# Interface mutations in a minibinder against a bacterial nucleotidyltransferase domain-containing protein

The target is a bacterial nucleotidyltransferase domain-containing protein.

Target sequence: MNRAEVVETLRQRLDGVLAVYLFGSVARGTAGPDSDVDLAVLVAGKAEPLALWDVAAGLAQQLGREVDLVDLRAASTVMQYQIITTGERLWALDAQAALYESFILSEKTALDTDRAGLLADIARTGRVYGEAARPPAAQPPHDHPDDHDDEHAPR

Starting binder sequence: SVEEKLEELQSLQRIVKVLAKNVSEIIKAGLNEYTIKIVKDILKQMKKLTKLMKELIDEMIEELEEMQ

The predicted pose of the binder on its target:
């Protein structure tokens, strides 16, 4: 399988790709020649499911093999863990993938369930928690001025 | 069992390996006040994981010694 062509196709066909992953039997080196190709992408925001399905179909024709294409942000916590720890990151645009992976792994290893809300927020908003590398200094400290006094007044 | 602890040890090792690689990439991208804090937190997590790995190894050694 030509990994560079797969990455190029994903970057051309999807907007905001931050990283591309190979996982499953191909990544573990246990695949036969007819094994499915399991791919994941990390995108800025949320990848549209129909776009993922369409790109996966195109890749399947290109490769002559079945392709599963997963949005890393939307994957279950277990699947995220498997992709990050047992898969292969084929390409990354910058350090955002490293920040995202590190957040997921820190929460997974320290986790009971009380972080499930935060992981859901990251998946929903498309913001990587490790984007604290870009400070949120532009966010006002009083974003709820509406608790009637001056903090809750609409602006 | 020793087998269960070995599986857990291997999982911890995989996590530490990814975290170490990611620290390297974050540093290469250029540190600032915010990414320094994040790298410190990652290193603290790695420290916690290596302590767990040591504890697992100690327990596995003890279990094997009890089998003799």
């Amino acid at each position: 399988m030509n990994r560079a062509e797969v990455v190029e196709t994903l970057r051309q066909r999807l907007d905001g790709v931050l990283a591309v992953y190979l996982f499953g039997s191909v990544a573990r080196g246990t695949a036969g020649p007819d094994s499915d190709v399991d791919l994941a992408v990390l995108v800025a925001g949320k990848a549209e499911p129909l776009a993922l399905w369409d790109v996966a179909a195109g890749l399947a024709q290109q490769l002559g093999r079945e392709v599963d294409l997963v949005d890393l942000r939307a994957a279950s916590t277990v699947m995220q863990y498997q992709i990050i720890t047992t898969g292969e990151r084929l390409w990354a645009l910058d350090a955002q993938a490293a920040l995202y992976e590190s957040f997921i792994l820190s929460e997974k290893t320290a986790l009971d369930t009380d972080r499930a809300g935060l992981l859901a927020d990251i998946a929903r908003t498309g913001r990587v928690y490790g984007e604290a590398a870009r400070p949120p200094a532009a966010q006002p400290p009083h974003d709820h001025p509406d608790d009637h006094d001056d903090e809750h007044a609409p602006r | 069992s020793v087998e269960e602890k070995l599986e857990e040890l291997q999982s911890l090792q995989r996590i530490v390996k990814v975290l170490a690689k990611n620290v390297s990439e974050i540093i290469k991208a250029g540190l600032n006040e915010y990414t320094i804090k994040i790298v410190k937190d990652i290193l603290k997590q790695m420290k916690k994981l290596t302590k767990l790995m040591k504890e697992l190894i100690d327990e596995m050694i003890e279990e094997l010694e009890e089998m003799q």

All structures and effects on binding are computed rather than measured, and reflect how a structure prediction model judges the interface.

## The central helical face and the charges beside it

The first candidate changes binder isoleucine 15 to methionine and glutamine 45 to asparagine. Ile15, on helix 1, rests against target Tyr81 and Leu105, while Gln45, on helix 2, hydrogen-bonds to target Thr109. The modelled interaction gets stronger, and both mutations are carried forward. Met15 keeps the same partners, and the shorter Asn45 both bonds to and packs against Thr109. The binder shifts, so that its Ser11 hydrogen-bonds to target Tyr81 and its Val18 meets target Thr85. A closer overall fit may explain the gain, but neither mutation can be credited alone.

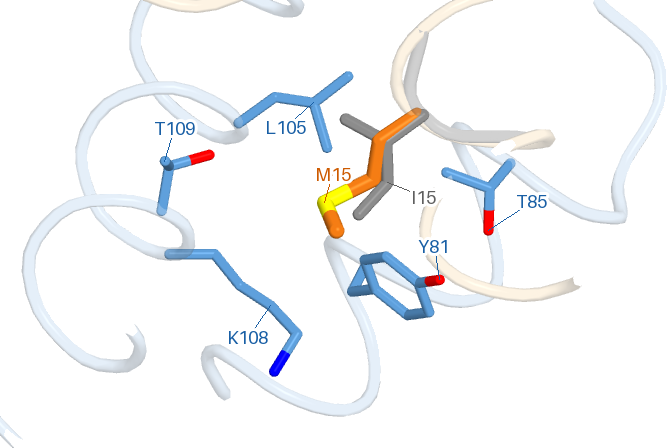
Isoleucine 15 to methionine near target Tyr81 and Leu105, with the old binder laid onto the new pose, the old side chain gray, the new one orange and target residues blue. The close-ups each come from a single predicted structure, whose polar contacts are dashed; some don't hold up in repeat predictions, and the text doesn't count them.

Next, binder lysine 21 is changed to arginine. The lysine sits on helix 1, close to the like charge of target Arg89. This mutation strengthens the modelled interaction and is kept. Arg21 remains near Arg89 but adds a salt bridge to target Glu101, while binder Asn22 loses its hydrogen bond to Arg89. Arginine's broad guanidinium group probably reaches the carboxylate more easily than lysine's amine does.

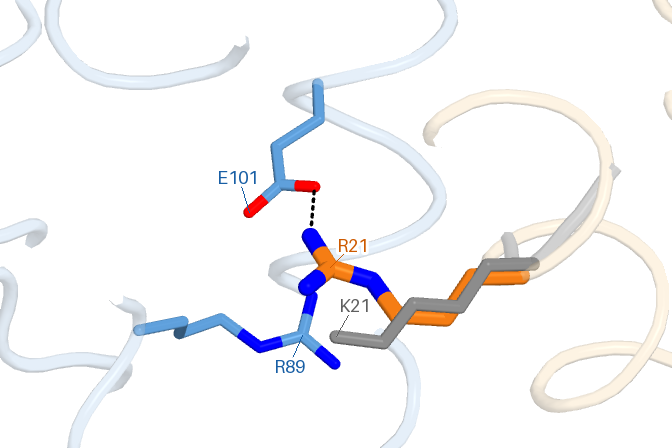
Lysine 21 to arginine, with target Arg89 and Glu101.

## The edge around target Tyr81 and Arg115

Binder serine 11, whose hydroxyl hydrogen-bonds to target Tyr81, is changed to alanine. The modelled interaction is about as strong as in the best design so far, which stays in place. Ala11 only grazes Tyr81, and a shift in pose brings binder Met15 against target Lys108. The hydrogen bond may be worth little, or the new packing may offset its loss.

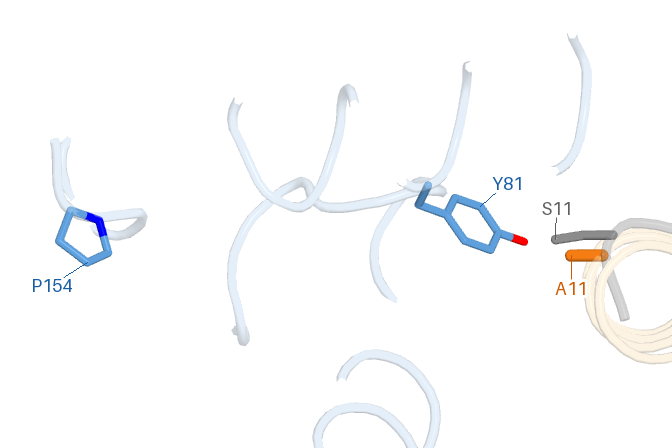
Serine 11 to alanine beside target Tyr81.

Another candidate changes binder glutamate 8 to glutamine, aspartate 41 to asparagine and leucine 52 to isoleucine. Glu8 and Asp41 have no stable partners, and Leu52 just brushes target Thr113. The modelled interaction hardly changes, and the set is not adopted. Gln8 now packs against target Leu119 and Ile52 against target Arg115, while Asn41 skims target Ser106 and Leu111. Binder Glu55 and Glu59 form salt bridges with Arg115, and binder Lys48 bonds to the Thr113 backbone, but binder Ser11 loses its bond to target Tyr81. The added contacts bring no net benefit, perhaps because water competes for polar groups at the edge.

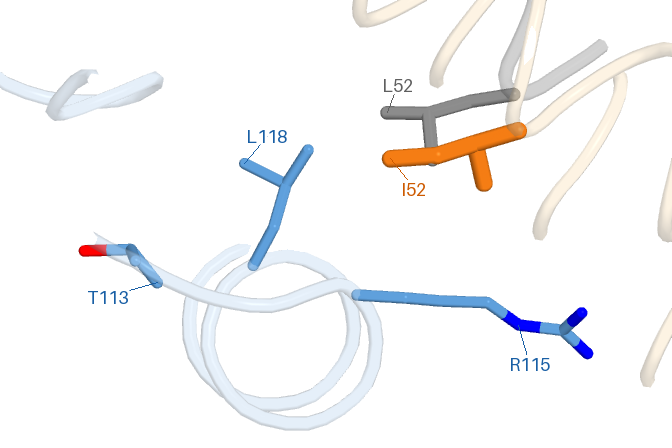
Leucine 52 to isoleucine, with target Thr113, Arg115 and Leu118.

## The polar patch around target Arg89, Glu101 and Ser102

On binder helix 1, asparagine 22 to valine is paired with glutamate 25 to serine. Asn22 lies against target Ala98 and hydrogen-bonds to its backbone and to target Glu101 and Ser102. Glu25 forms a salt bridge with target Arg89. The modelled interaction becomes much weaker, and the pair is dropped. No reliable pose emerges, so new contacts cannot be assigned. Valine's side chain cannot hydrogen-bond and serine is short and uncharged, which suggests that the pair dismantles a polar anchor.

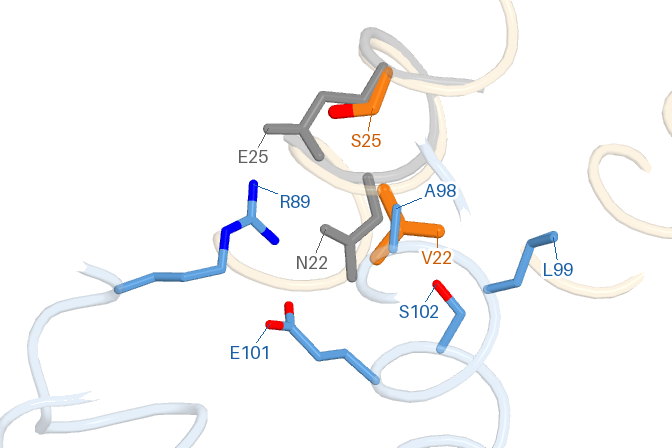
Asparagine 22 to valine and glutamate 25 to serine, laid onto the earlier pose near target Arg89, Ala98, Glu101 and Ser102.

The following candidate changes binder arginine 21 to glutamate, isoleucine 42 to leucine and asparagine 45 to leucine. On the target, Arg21 pairs with Glu101, Ile42 touches Ser102 and Asn45 bonds to Thr109. The result is a far weaker modelled interaction, and none is retained. Glu21 finds no lasting partner, Leu42 still touches Ser102, and Leu45 meets target Ser106 and Thr109 without a hydrogen bond. Binder Leu49 also slips off Thr109. The lost salt bridge and hydrogen bond are plausible causes, though their shares cannot be separated.

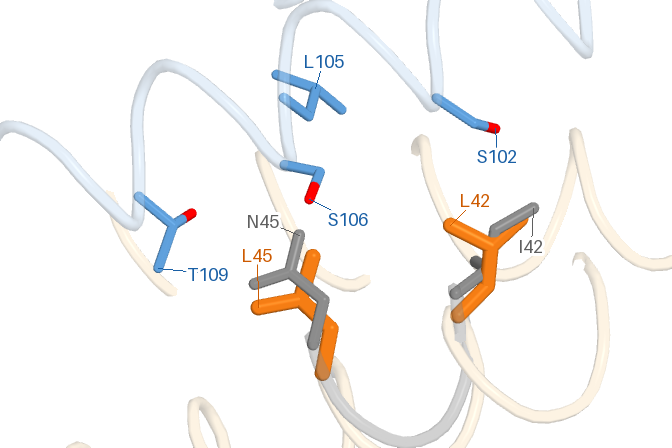
Asparagine 45 to leucine and isoleucine 42 to leucine, with target Ser102, Ser106 and Thr109.

## Along binder helix 1 and its surroundings

Binder alanine 20 to serine, valine 23 to alanine and lysine 37 to arginine all alter positions with no consistent target contact. The modelled interaction stays essentially level, so the best design so far is unchanged. The new side chains do not engage the target either, which probably explains the result. The pose does adjust: binder Asn22 trades its bonds to the target's Ala98 backbone and Ser102 side chain for one to the Ser102 backbone.

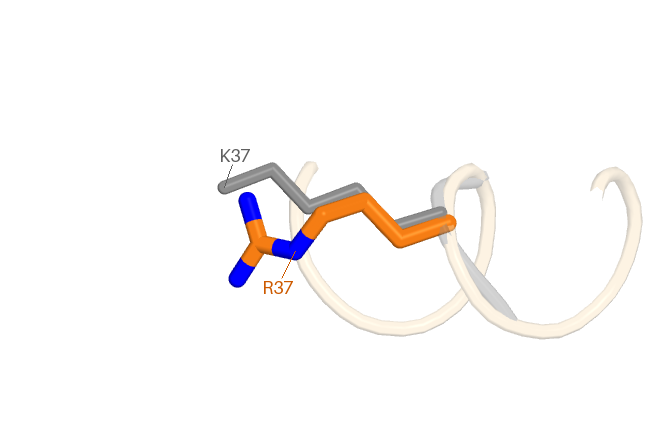
Lysine 37 to arginine, with the old binder laid onto the new pose and no target residue near enough to draw.

A single mutation takes binder arginine 14, which lies against target Thr85 and Thr86, to phenylalanine. The modelled interaction weakens, and Arg14 stays. The ring touches the same threonines, while binder Asn22 loses its hydrogen bond to target Glu101. A flexible polar side chain may suit this hydroxyl-bearing surface better, but the local contacts do not explain the decline.

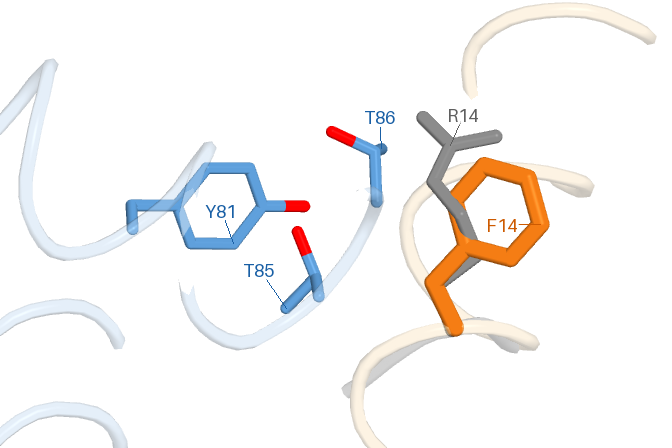
Arginine 14 to phenylalanine, with target Tyr81, Thr85 and Thr86.

Binder glutamate 25, the salt-bridge partner of target Arg89, is then changed to proline. The modelled interaction weakens sharply, and the mutation is discarded. Pro25 sits against target Ala95 and Ala98, with no charge to offer Arg89. In the shifted pose, binder Val18 leaves target Ile84, and binder Asn22 bonds to Arg89 in place of target Ala98 and Ser102. New helix 2 contacts with target Arg115 do not compensate. The missing salt bridge probably matters, and proline, which lacks a backbone amide hydrogen, may also distort the helix.

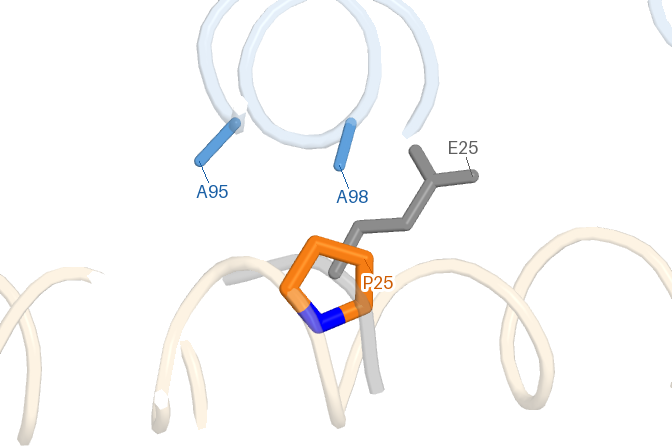
Glutamate 25 to proline near target Ala95 and Ala98, with the old binder laid onto the new pose.

## The rim near target Arg115, Leu119 and Ile122

Three earlier binder mutations now appear together: glutamate 8 to glutamine, serine 11 to alanine and valine 23 to alanine. Of the old residues, only Ser11 has a steady contact, its hydrogen bond to target Tyr81. The modelled interaction grows stronger, and this candidate becomes the best design so far. Gln8 meets target Leu119, Ala11 lightly touches target Tyr81 and Ile122, and Ala23 has no stable partner. Binder Met15 reaches Ile122, and binder Asn22 settles against target Ser102, again switching its bonding to that residue's backbone. Each mutation has featured in a neutral candidate, so the benefit seems to depend on the combination, possibly through the shifted pose.

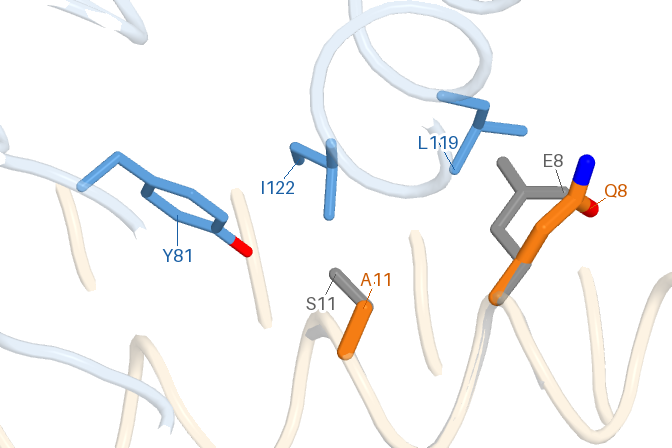
Serine 11 to alanine and glutamate 8 to glutamine near target Tyr81, Leu119 and Ile122, with the old binder laid onto the new pose.

On binder helix 2, leucine 49 to phenylalanine accompanies glutamate 55 to histidine. In the best design so far, Leu49 rests on target Thr109 and Glu55 forms a salt bridge with target Arg115. A much weaker modelled interaction follows, and both mutations are left behind. Phe49 still touches Thr109, but His55 holds no contact. The binder moves, separating its Gln8 from target Leu119 and its Met15 from target Ile122, and breaking its Asn45 bond to Thr109. The bulkier ring, the lost charge or both could be responsible.

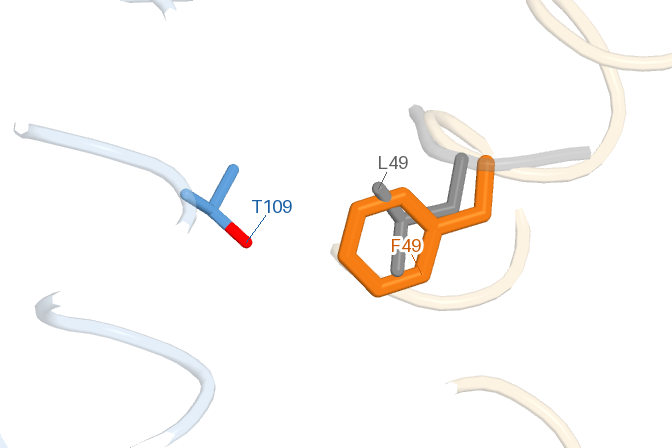
Leucine 49 to phenylalanine at target Thr109, with the old binder laid onto the new pose.

## The charged residues facing target Arg89

Binder arginine 21 to serine is combined with isoleucine 42 to methionine. Arg21 lies against target Arg89 and pairs with target Glu101, while Ile42 contacts target Ser102. This makes the modelled interaction far weaker, and neither is kept. Met42 preserves the Ser102 contact, but Ser21 has no steady partner, and binder Asn22 moves from Ser102 to Arg89. Serine lacks arginine's reach and charge, a likely cause, although methionine may also contribute.

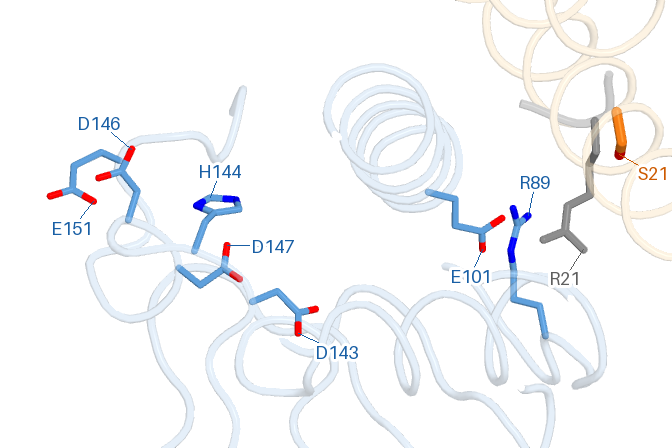
Arginine 21 to serine, with target residues including Arg89 and Glu101.

The next candidate changes binder glutamine 13 to methionine and glutamate 25 to arginine. Gln13 makes no regular contact, whereas Glu25 pairs with target Arg89. The modelled interaction is greatly weakened, and the candidate is set aside. Its pose is too uncertain to show contacts. Reversing the charge beside Arg89 would be expected to turn attraction into repulsion, though an effect of Met13 cannot be excluded.

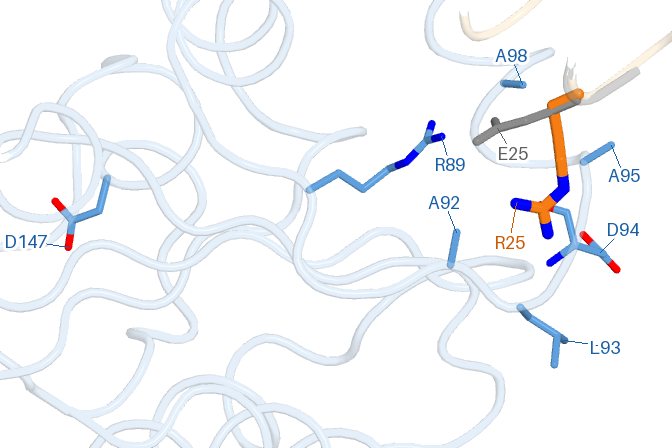
Glutamate 25 to arginine, with target residues including Arg89, Asp94 and Ala98.

## The target helix from Ala98 to Thr109

Binder leucine 19, which packs against target Leu105 from helix 1, is changed to phenylalanine. The modelled interaction gains strength, and Phe19 is carried forward. The ring spans target Ser102 and Leu105. As the pose shifts, binder Met15 leaves target Ile122 for Leu105, Lys108 and Thr109. Binder Gln8 loses target Leu119, and binder Asn45 loses its bond to Thr109. The larger hydrophobic surface appears to improve central packing enough to outweigh these losses.

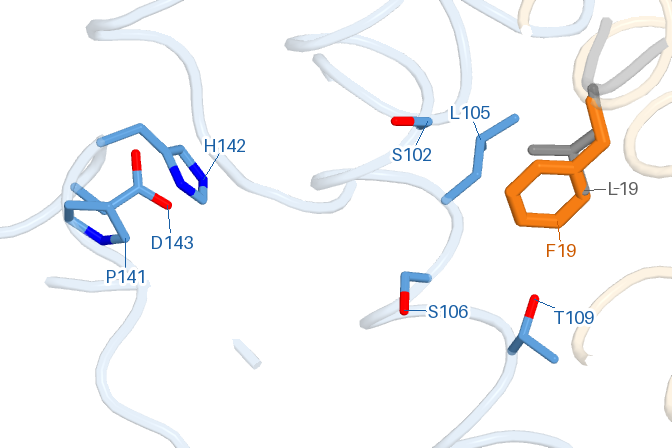
Leucine 19 to phenylalanine, with target Ser102, Leu105, Ser106 and Thr109.

Binder arginine 14 to glutamate, isoleucine 26 to tyrosine and isoleucine 42 to histidine are introduced together. On the target, Arg14 touches Thr85 and Thr86, Ile26 covers Ala98 and Leu99, and Ile42 meets Ser102. The modelled interaction comes out far weaker, and the set is rejected. With no dependable pose, the cause is uncertain. The rings may crowd sites that fit isoleucine, and the reversed charge may add to the cost.

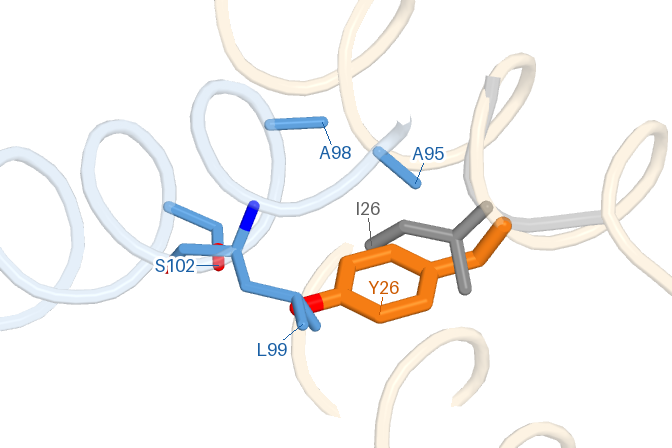
Isoleucine 26 to tyrosine, laid onto the earlier pose near target Ala95, Ala98, Leu99 and Ser102.

Binder asparagine 45 to leucine is now tested alone. In the best design so far, Asn45 hydrogen-bonds to target Ser106 and packs against both it and target Thr109. The strength of the modelled interaction falls steeply, so Asn45 remains. Leu45 touches the same residues but cannot form the bond. The binder shifts, gaining rim contacts with target Leu119 and Arg115 while its Met15 loses target Leu105, Lys108 and Thr109. This suggests that a small polar group beside these hydroxyls helps seat the binder.

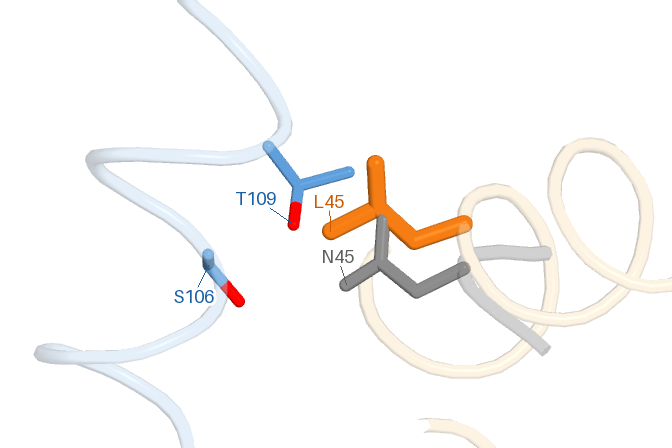
Asparagine 45 to leucine, with target Ser106 and Thr109.

## The whole interface

The best design overall carries glutamate 8 to glutamine, serine 11 to alanine, isoleucine 15 to methionine, leucine 19 to phenylalanine, lysine 21 to arginine, valine 23 to alanine and glutamine 45 to asparagine. Its modelled interaction is much stronger than that of the starting binder, and its interface is predicted with confidence.

Final binder sequence: SVEEKLEQLQALQRMVKVFARNASEIIKAGLNEYTIKIVKDILKNMKKLTKLMKELIDEMIEELEEMQ

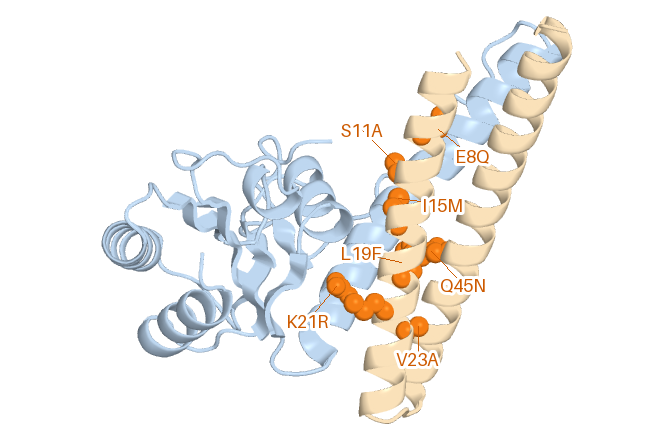
The final complex, with the target pale blue, the binder pale orange and side chains that differ from the start as orange spheres.

The predictions favor a hydrophobic center on binder helix 1, where Met15, Val18 and an aromatic Phe19 gather around target Leu105. Beside it they favor matched polar groups: binder Arg21 for target Glu101, binder Asn22 for target Glu101 and Ser102, and an acidic residue 25 for target Arg89. On helix 2 they favor a small amide at position 45, facing target Ser106 and Thr109. Aliphatic binder residues at 26, 38, 42 and 49 complete the packing, and arginine is preferred to phenylalanine at 14.

The clearest things to avoid in the binder are proline at 25 and leucine at 45. Candidates that remove or reverse the charges at 21 or 25, replace Asn22, or put rings at 26, 42 or 49 are also predicted to bind much more weakly, though that evidence comes mostly from combined mutations. Extra contacts at the rim do not appear to make up for a disturbed center.